The binder covers a mostly helical surface on a CopG family transcriptional regulator from Acidobacteriota. A tryptophan, a methionine, a leucine and several small side chains form a largely nonpolar patch there, bordered by arginines and by polar loop residues.

The target sequence is: MRGSLILTPPSPRFPEVQVTLRTRNRWAVASAVRQALRRAGKDRREIDLFLAEAMATDDPQALQETCNRWVNLKPLTSN

The starting design, a 70-residue minibinder, is: NSEEEFEAAEERLSRAIEREIYSTIGSDNAEERLRRLIKEYVGDPEYAEDLIEVVKHYIRRIRERLRARQ

The predicted pose of the binder on its target:
């Protein structure tokens, strides 16, 4: 295969934690992810690191990318 | 309820949070005022507590930024 070498995309830090976004609102997004991490039993240090990264940006796209690095993020579906 | 009503409610909450943050940034009771505000908008107590913690973290970072810029 000379056209593409498909590398495994980086896994989120906690791939077992799944979050479905309903909105791009930063408070709703950050609290949904925090809730999922807390329910998955992640300790407070881990959760605070997530919040530090999430609150460092005002860009909604960068926030979504941050969340993708931490959890298995599913966008809102039209289902 | 519709998706449009849900999105509108979240926008109102977001603006209310931001307004309250700026009005309380120098106050000792900022956490209590934000807790009351969020609980009036959010019926689910677990979600409300998670949102409260997010906002508290944001306030702490704003205060740290303000001090560092002095």
């Amino acid at each position: 295969m000379r056209g593409s070498l498909i590398l495994t995309p980086p896994s989120p830090r906690f791939p077992e934690v799944q979050v479905t976004l309903r909105t791009r609102n930063r408070w709703a997004v950050a609290s949904a992810v925090r809730q999922a991490l807390r329910r998955a039993g992640k300790d407070r240090r881990e959760i605070d690191l997530f919040l530090a990264e999430a609150m460092a940006t005002d860009d909604p796209q960068a926030l979504q990318e941050t969340c993708n690095r931490w959890v298995n993020l599913k966008p809102l579906t039209s289902n | 309820n519709s998706e449009e009503e849900f999105e509108a409610a979240e926008e109102r909450l977001s603006r209310a949070i931001e307004r309250e943050i700026y009005s309380t940034i120098g106050s000792d009771n900022a956490e209590e005022r934000l807790r009351r505000l969020i609980k009036e908008y959010v019926g689910d107590p677990e979600y409300a507590e998670d949102l409260i913690e997010v906002v508290k973290h944001y306030i702490r970072r704003i205060r740290e930024r303000l001090r560092a810029r002095q």

Every structure and outcome described here is a computed prediction, plausible but untested by experiment.

The binder meets the target with helices 1 and 3. From helix 1, I17, E18 and I21 lie against target W27, while S14 hydrogen-bonds to target N25 and W27. From helix 3, L51, V54, V55 and Y58 gather around the same tryptophan, and E46 and D50 pair with target arginines. Each variant is made from the parent, meaning the best design so far. Substitutions always refer to the binder, and target residues are labelled as such, which matters because both chains have an L51.

Judged against the parent, V54→A confers diminished predicted binding. The valine, on helix 3, nestles among target W27, A30, S31, R34 and M55, whereas alanine only grazes this patch. Removing the valine's methyl groups probably leaves a gap where nonpolar surfaces had fitted together. The parent keeps V54.

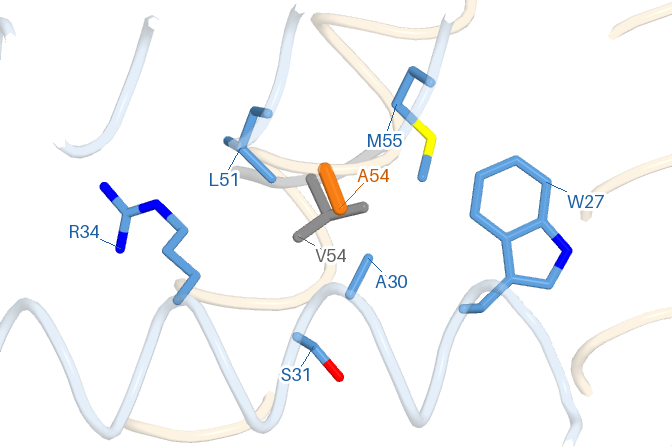
V54→A is shown with the old side chain in gray, the new one in orange, and target W27, A30, S31, R34, L51 and M55 in blue. Dashes in these pictures mark polar contacts in a single prediction; only those that persist from model to model count as bonds in the text.

Under E46→T + Y58→F, modelled binding is worse. On helix 3, E46 forms a salt bridge with target R39, but the short, neutral threonine merely brushes target Q35 and R38. Phenylalanine preserves the tyrosine's packing against target R26, W27 and M55. The lost charge pair is the likelier cause, although the missing tyrosine hydroxyl could also matter. Neither substitution is kept.

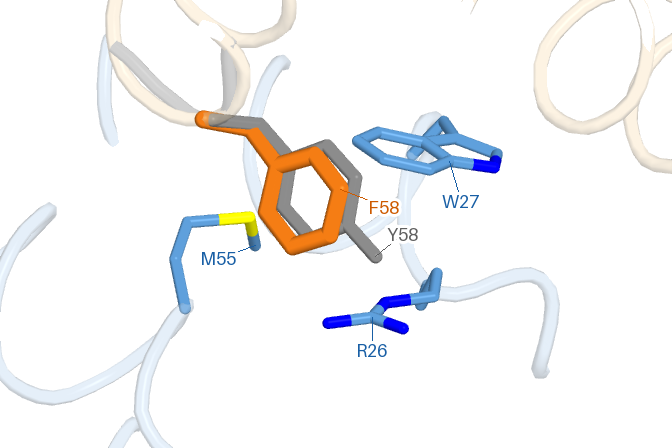
Y58→F is shown beside target R26, W27 and M55.

With E18→Y + E53→F + Y58→A, the binder is expected to grip the target less well. Y18 stays against target W27 and adds a hydrogen bond to target R26, while F53 keeps the contact with target R34 and reaches target L51. A58 still touches target W27 and M55 but leaves target R26. The new rings may not make up for the much smaller side chain at position 58, though their own effects are unknown. The parent stands.

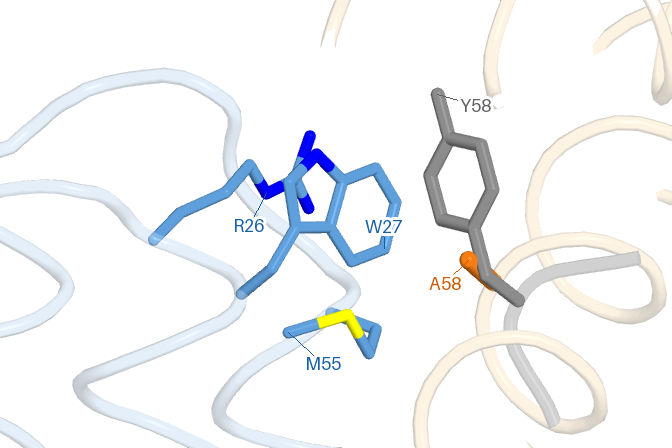
Y58→A is shown with target R26, W27 and M55.

The substitution D50→Q is predicted to underperform the parent. The aspartate on helix 3 forms salt bridges with target R34 and R38 and a hydrogen bond with target Q35. Glutamine hydrogen-bonds to target R34 and rests against target S31 and Q35, but has no charge to offer the arginines. That exchange plausibly costs more than is recovered by a new contact between binder R61 and target M55. D50 stays.

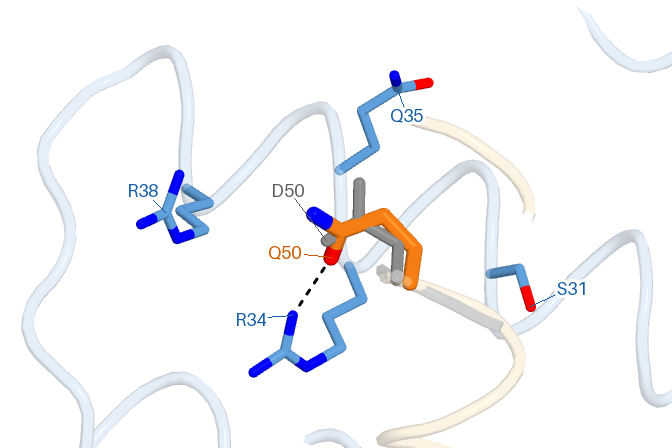
D50→Q is shown among target S31, R34, Q35 and R38.

Compared with the parent, E10→R + Y58→L confers greatly diminished predicted binding. In the parent, E10 on helix 1 hydrogen-bonds to target T23, and Y58 covers target R26, W27 and M55. The variant cannot be placed reliably on the target, so there are no new contacts to interpret. Extra positive charge near an arginine-rich surface may be unfavorable, but either substitution could be responsible, and both are discarded.

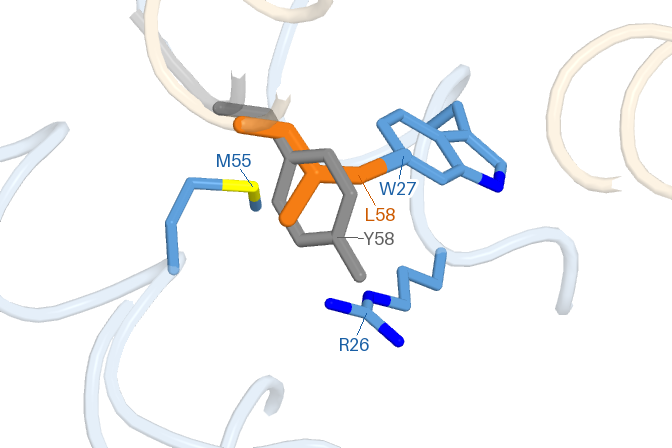
Y58→L is shown with target R26, W27 and M55.

Under E46→W, computed binding is worse. Tryptophan leans on target R38 but gives up the glutamate's salt bridge to target R39. The earlier threonine variant loses the same bridge, and this single substitution strengthens the inference that negative charge serves position 46 better than bulk does. The glutamate is retained.

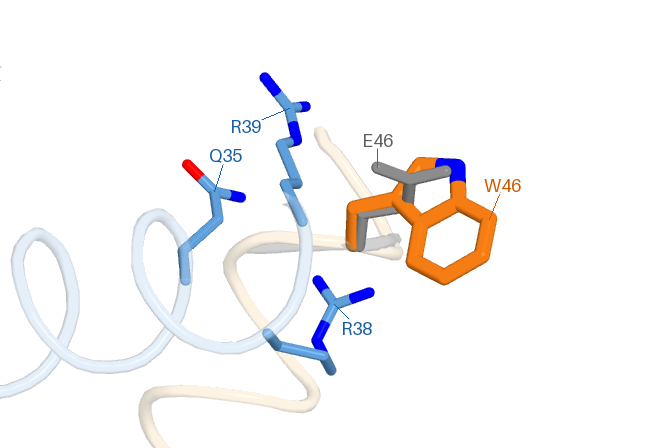
E46→W is shown near target Q35, R38 and R39.

With H57→A, the binder is predicted to grip the target better. The histidine on helix 3 touches target L51, A52 and M55 and hydrogen-bonds to the backbone of target A52, while alanine touches only target L51. These contacts do not explain the gain. One possibility is that the polar ring is costly to bury or crowds its neighbors. This variant becomes the parent.

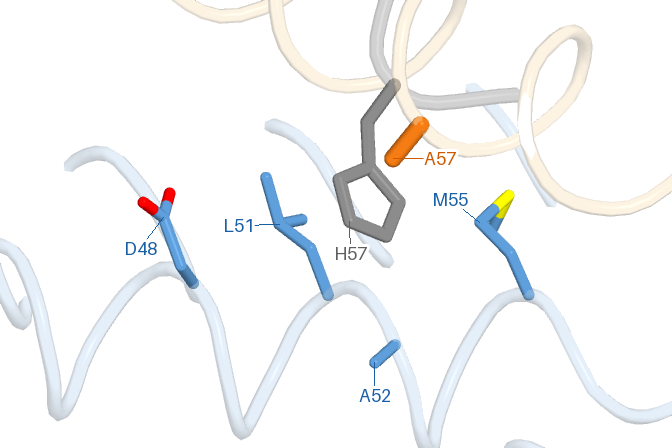
H57→A is shown facing target D48, L51, A52 and M55.

Set against the new parent, E11→Q matches it in predicted binding. E11, on helix 1, only skims target N25, and glutamine makes no lasting contact with the target. A charge so loosely engaged seems to contribute little, and the parent is left as it is.

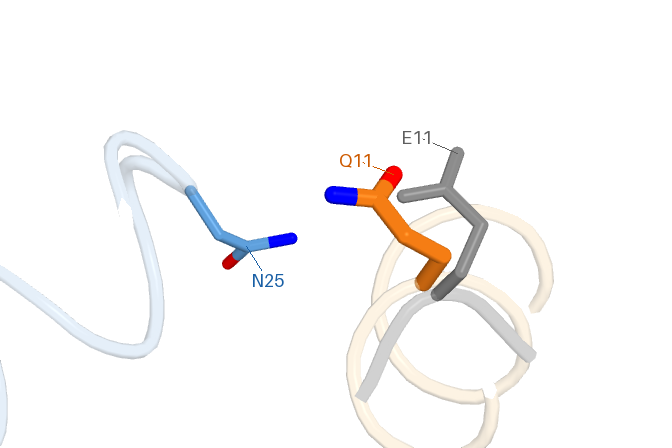
E11→Q is shown next to target N25.

Judged against the parent, E11→D confers essentially no change in modelled binding. Aspartate keeps the charge on a shorter side chain, and it too loses the faint contact with target N25. Position 11 thus appears tolerant of modest changes in either length or charge. E11 remains.

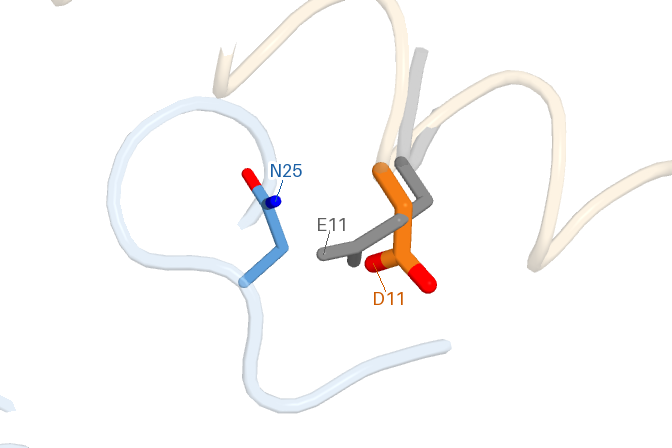
E11→D is shown next to target N25.

Under E10→F + L51→F, predicted binding is worse. Position 10 trades its contact with target T23 for packing against target N25 and A28, plus a backbone hydrogen bond to that asparagine. On helix 3, F51 keeps the leucine's contact with target W27 and adds target S31. Binder E7 and Y47 gain hydrogen bonds, but binder E18 and I21 come away from target W27. The added bulk may disturb the fit around the tryptophan, though neither ring can be singled out. The pair is dropped.

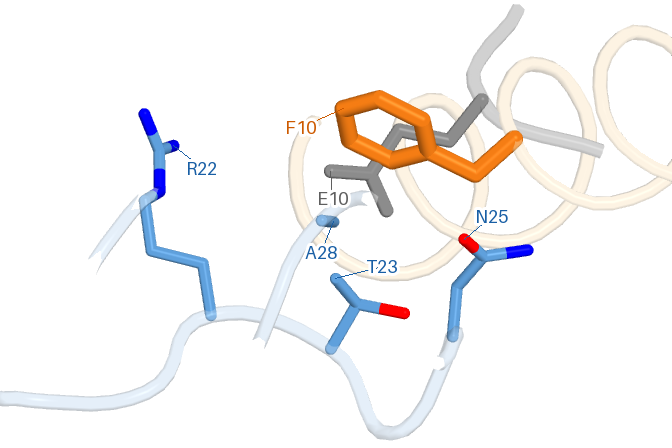
E10→F is shown with target R22, T23, N25 and A28.

With I17→Y + V54→L + R61→F, the binder is expected to grip the target far worse. In the parent, I17 and V54 both press against target W27, and R61, further along helix 3, lies on target M55 and A56. No trustworthy bound arrangement emerges for the variant. Larger side chains at positions 17 and 54 could overfill the space around the tryptophan, but there are no contacts to confirm this. The parent is unchanged.

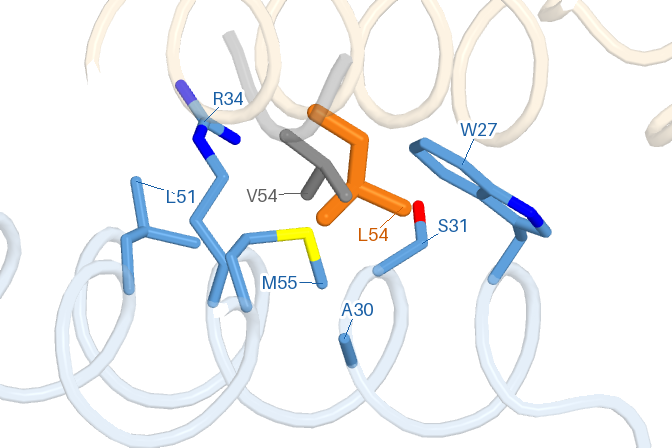
V54→L is shown among target W27, A30, S31, R34, L51 and M55.

The substitution set E18→D + G26→L + Y58→K stands about level with the parent in computed binding. D18 replaces packing against target W27 with a hydrogen bond and forms a salt bridge with target R26. Binder position 26, in a loop, has no stable target contact before or after. K58 retains packing against target W27 and M55, hydrogen-bonds to the backbone of target M55 and T57, and pairs with target D58. However, its positive charge sits near target R26, and binder S14 loses its hydrogen bond to target W27. Gains and costs may cancel, and the set is not adopted.

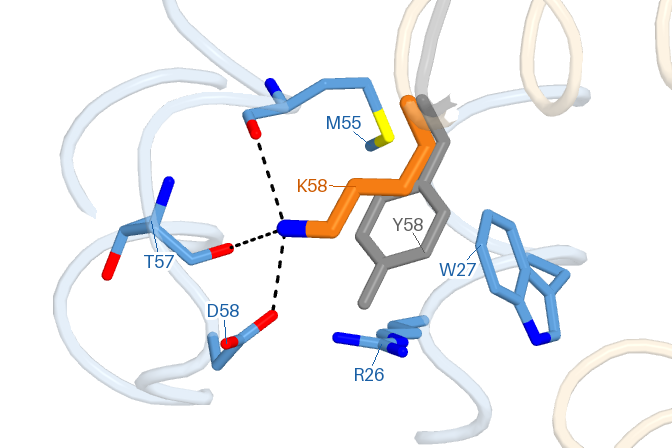
Y58→K is shown with target R26, W27, M55, T57 and D58.

Relative to the parent, F6→A confers no appreciable change in predicted binding. The phenylalanine, early in helix 1, rests on target R22 in a loop, and alanine loses that contact. This peripheral packing is apparently dispensable, but F6 stays in the parent.

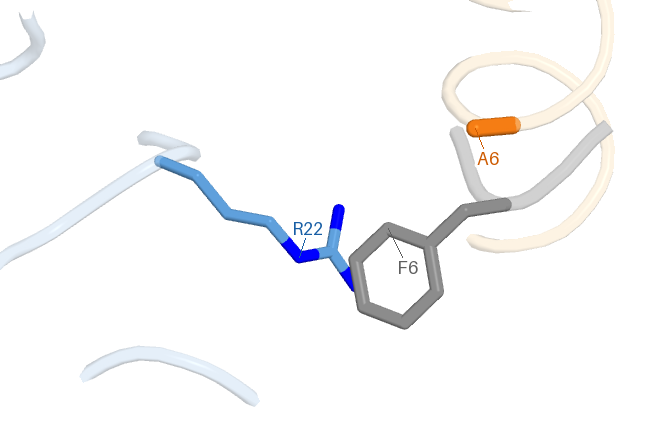
F6→A is shown beside target R22.

Under S14→G + D50→S + L51→M, modelled binding is largely unaffected. G14 replaces the serine's hydrogen bonds to target N25 and W27 with a backbone hydrogen bond to the tryptophan. S50 gives up the aspartate's salt bridges but hydrogen-bonds to target S31 and R34. M51 stays on target W27, reaches target A28 and makes a backbone hydrogen bond to target S31. Since D50→Q alone is unfavorable, these new contacts may be compensating for the lost charge. None of the substitutions is carried forward.

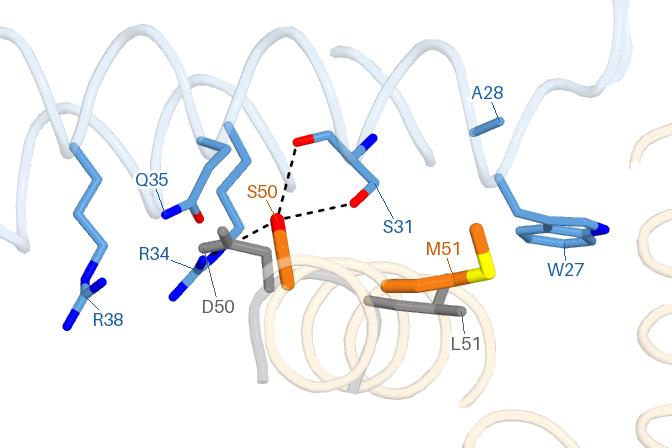
D50→S + L51→M is shown with target W27, A28, S31, R34, Q35 and R38.

With E10→F + Y58→K + R69→A, the binder is predicted to grip the target better. F10 leaves target T23 to lie against target N25, W27 and A28. K58 again packs against target W27 and M55, hydrogen-bonds to the methionine's backbone and pairs with target D58. Lysine can serve both kinds of surface because its charge sits at the end of a hydrocarbon chain. It remains close to target R26, but binder E18 now forms a salt bridge with that arginine, perhaps easing the repulsion. Binder E11 also gains a hydrogen bond to target N25, while position 69, late in helix 3, stays out of the interface.

F10 has already appeared in an unfavorable set and K58 in a neutral one, so the accompanying substitutions seem to matter and no single change earns the credit. All three pass into the new parent.

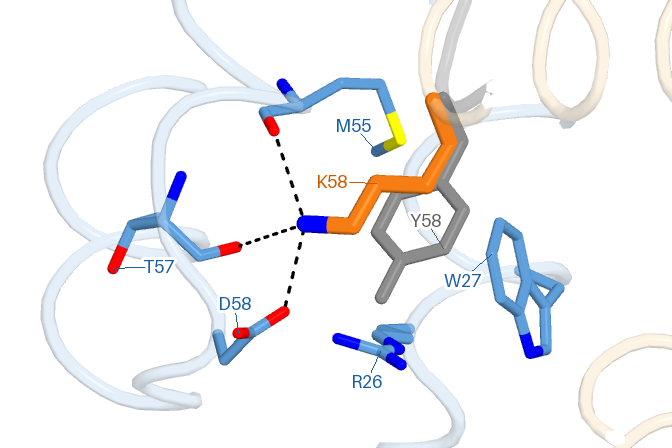
Y58→K is shown among target R26, W27, M55, T57 and D58.

The substitution set E18→K + V54→I underperforms this parent by a wide margin in predicted binding. The variant has no dependable placement on the target, so only the old contacts offer clues. Lysine would turn the salt bridge between binder E18 and target R26 into a repulsion, with binder K58 already near that arginine. Isoleucine would add bulk where valine fits among target W27, A30, S31, L51 and M55. Either could be damaging, and neither is kept.

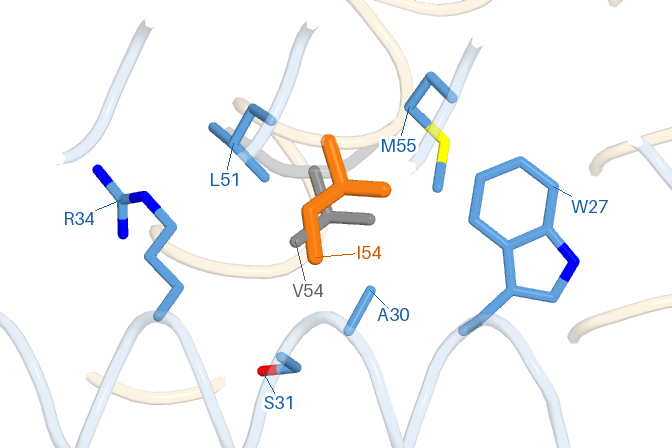
V54→I is shown among target W27, A30, S31, R34, L51 and M55.

Judged against the parent, Y47→F + R61→I confers improved predicted binding. Both positions are on helix 3. F47 lies against target S31 as the tyrosine does. I61 keeps the arginine's contact with target M55 and shifts from target A56 to target A52. Binder R65 gains a hydrogen bond to the backbone of target A56, while binder A57 loses touch with target M55. Isoleucine plausibly suits this nonpolar patch better than arginine, although removing the hydroxyl at position 47 may also help. Both substitutions join the parent.

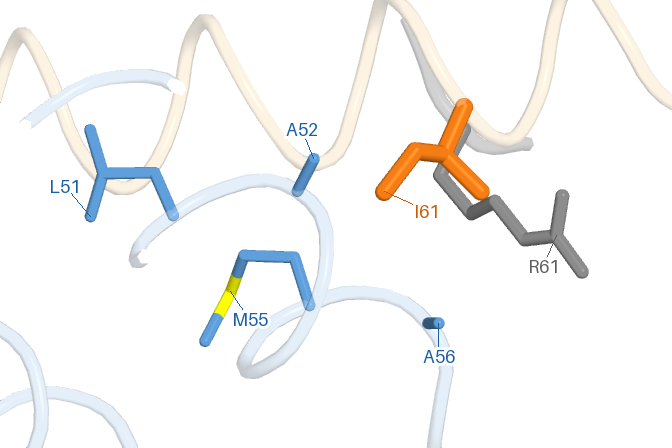
R61→I is shown facing target L51, A52, M55 and A56.

Under F47→L, computed binding is about the same. Leucine makes only glancing contact with target S31 and Q35, where phenylalanine sits against the serine. An aromatic ring therefore seems unnecessary here, though the parent keeps F47.

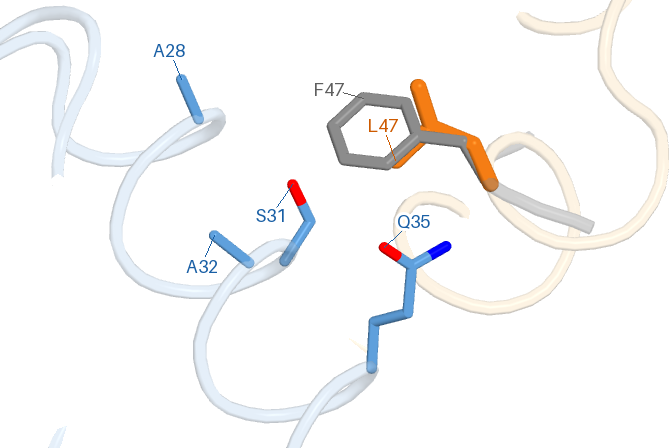
F47→L is shown near target A28, S31, A32 and Q35.

The best design overall carries E10→F + Y47→F + H57→A + Y58→K + R61→I + R69→A. It is predicted to bind far better than the starting design, and its interface is modelled with confidence.

Its sequence is: NSEEEFEAAFERLSRAIEREIYSTIGSDNAEERLRRLIKEYVGDPEFAEDLIEVVKAKIRIIRERLRAAQ

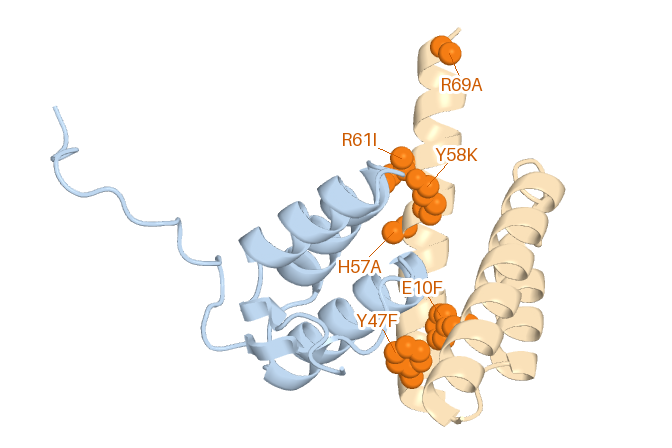
The whole final complex is shown with the target in pale blue, the binder in pale orange and the side chains that differ from the start as orange spheres.

For this target, the predictions favor a close nonpolar fit around target W27, supplied by binder I17, I21, L51, V54 and V55, with hydrogen bonds from binder S14 and E18 alongside. Valine is the preferred size at position 54: alanine weakens predicted binding, and leucine and isoleucine each appear in a set that weakens it greatly. Facing target L51, A52 and M55, the predictions favor a small alanine over histidine at binder position 57. They also favor phenylalanine at 10, a lysine at 58 that reaches target D58, and isoleucine at 61, although each of these is supported only in combination with other substitutions.

Around that center, the predictions favor acidic side chains opposite the target's arginines: binder E46 for target R38 and R39, binder D50 for target R34 and R38, and binder E18 for target R26. Binder positions 6, 11 and 47 tolerate the single substitutions tried. The changes to avoid are removing the charge at 46 or 50 without compensation and, on the less direct evidence of combined substitutions, placing positive charge at 10 or 18 or crowding the target's tryptophan with bulkier side chains at 17, 51 or 54.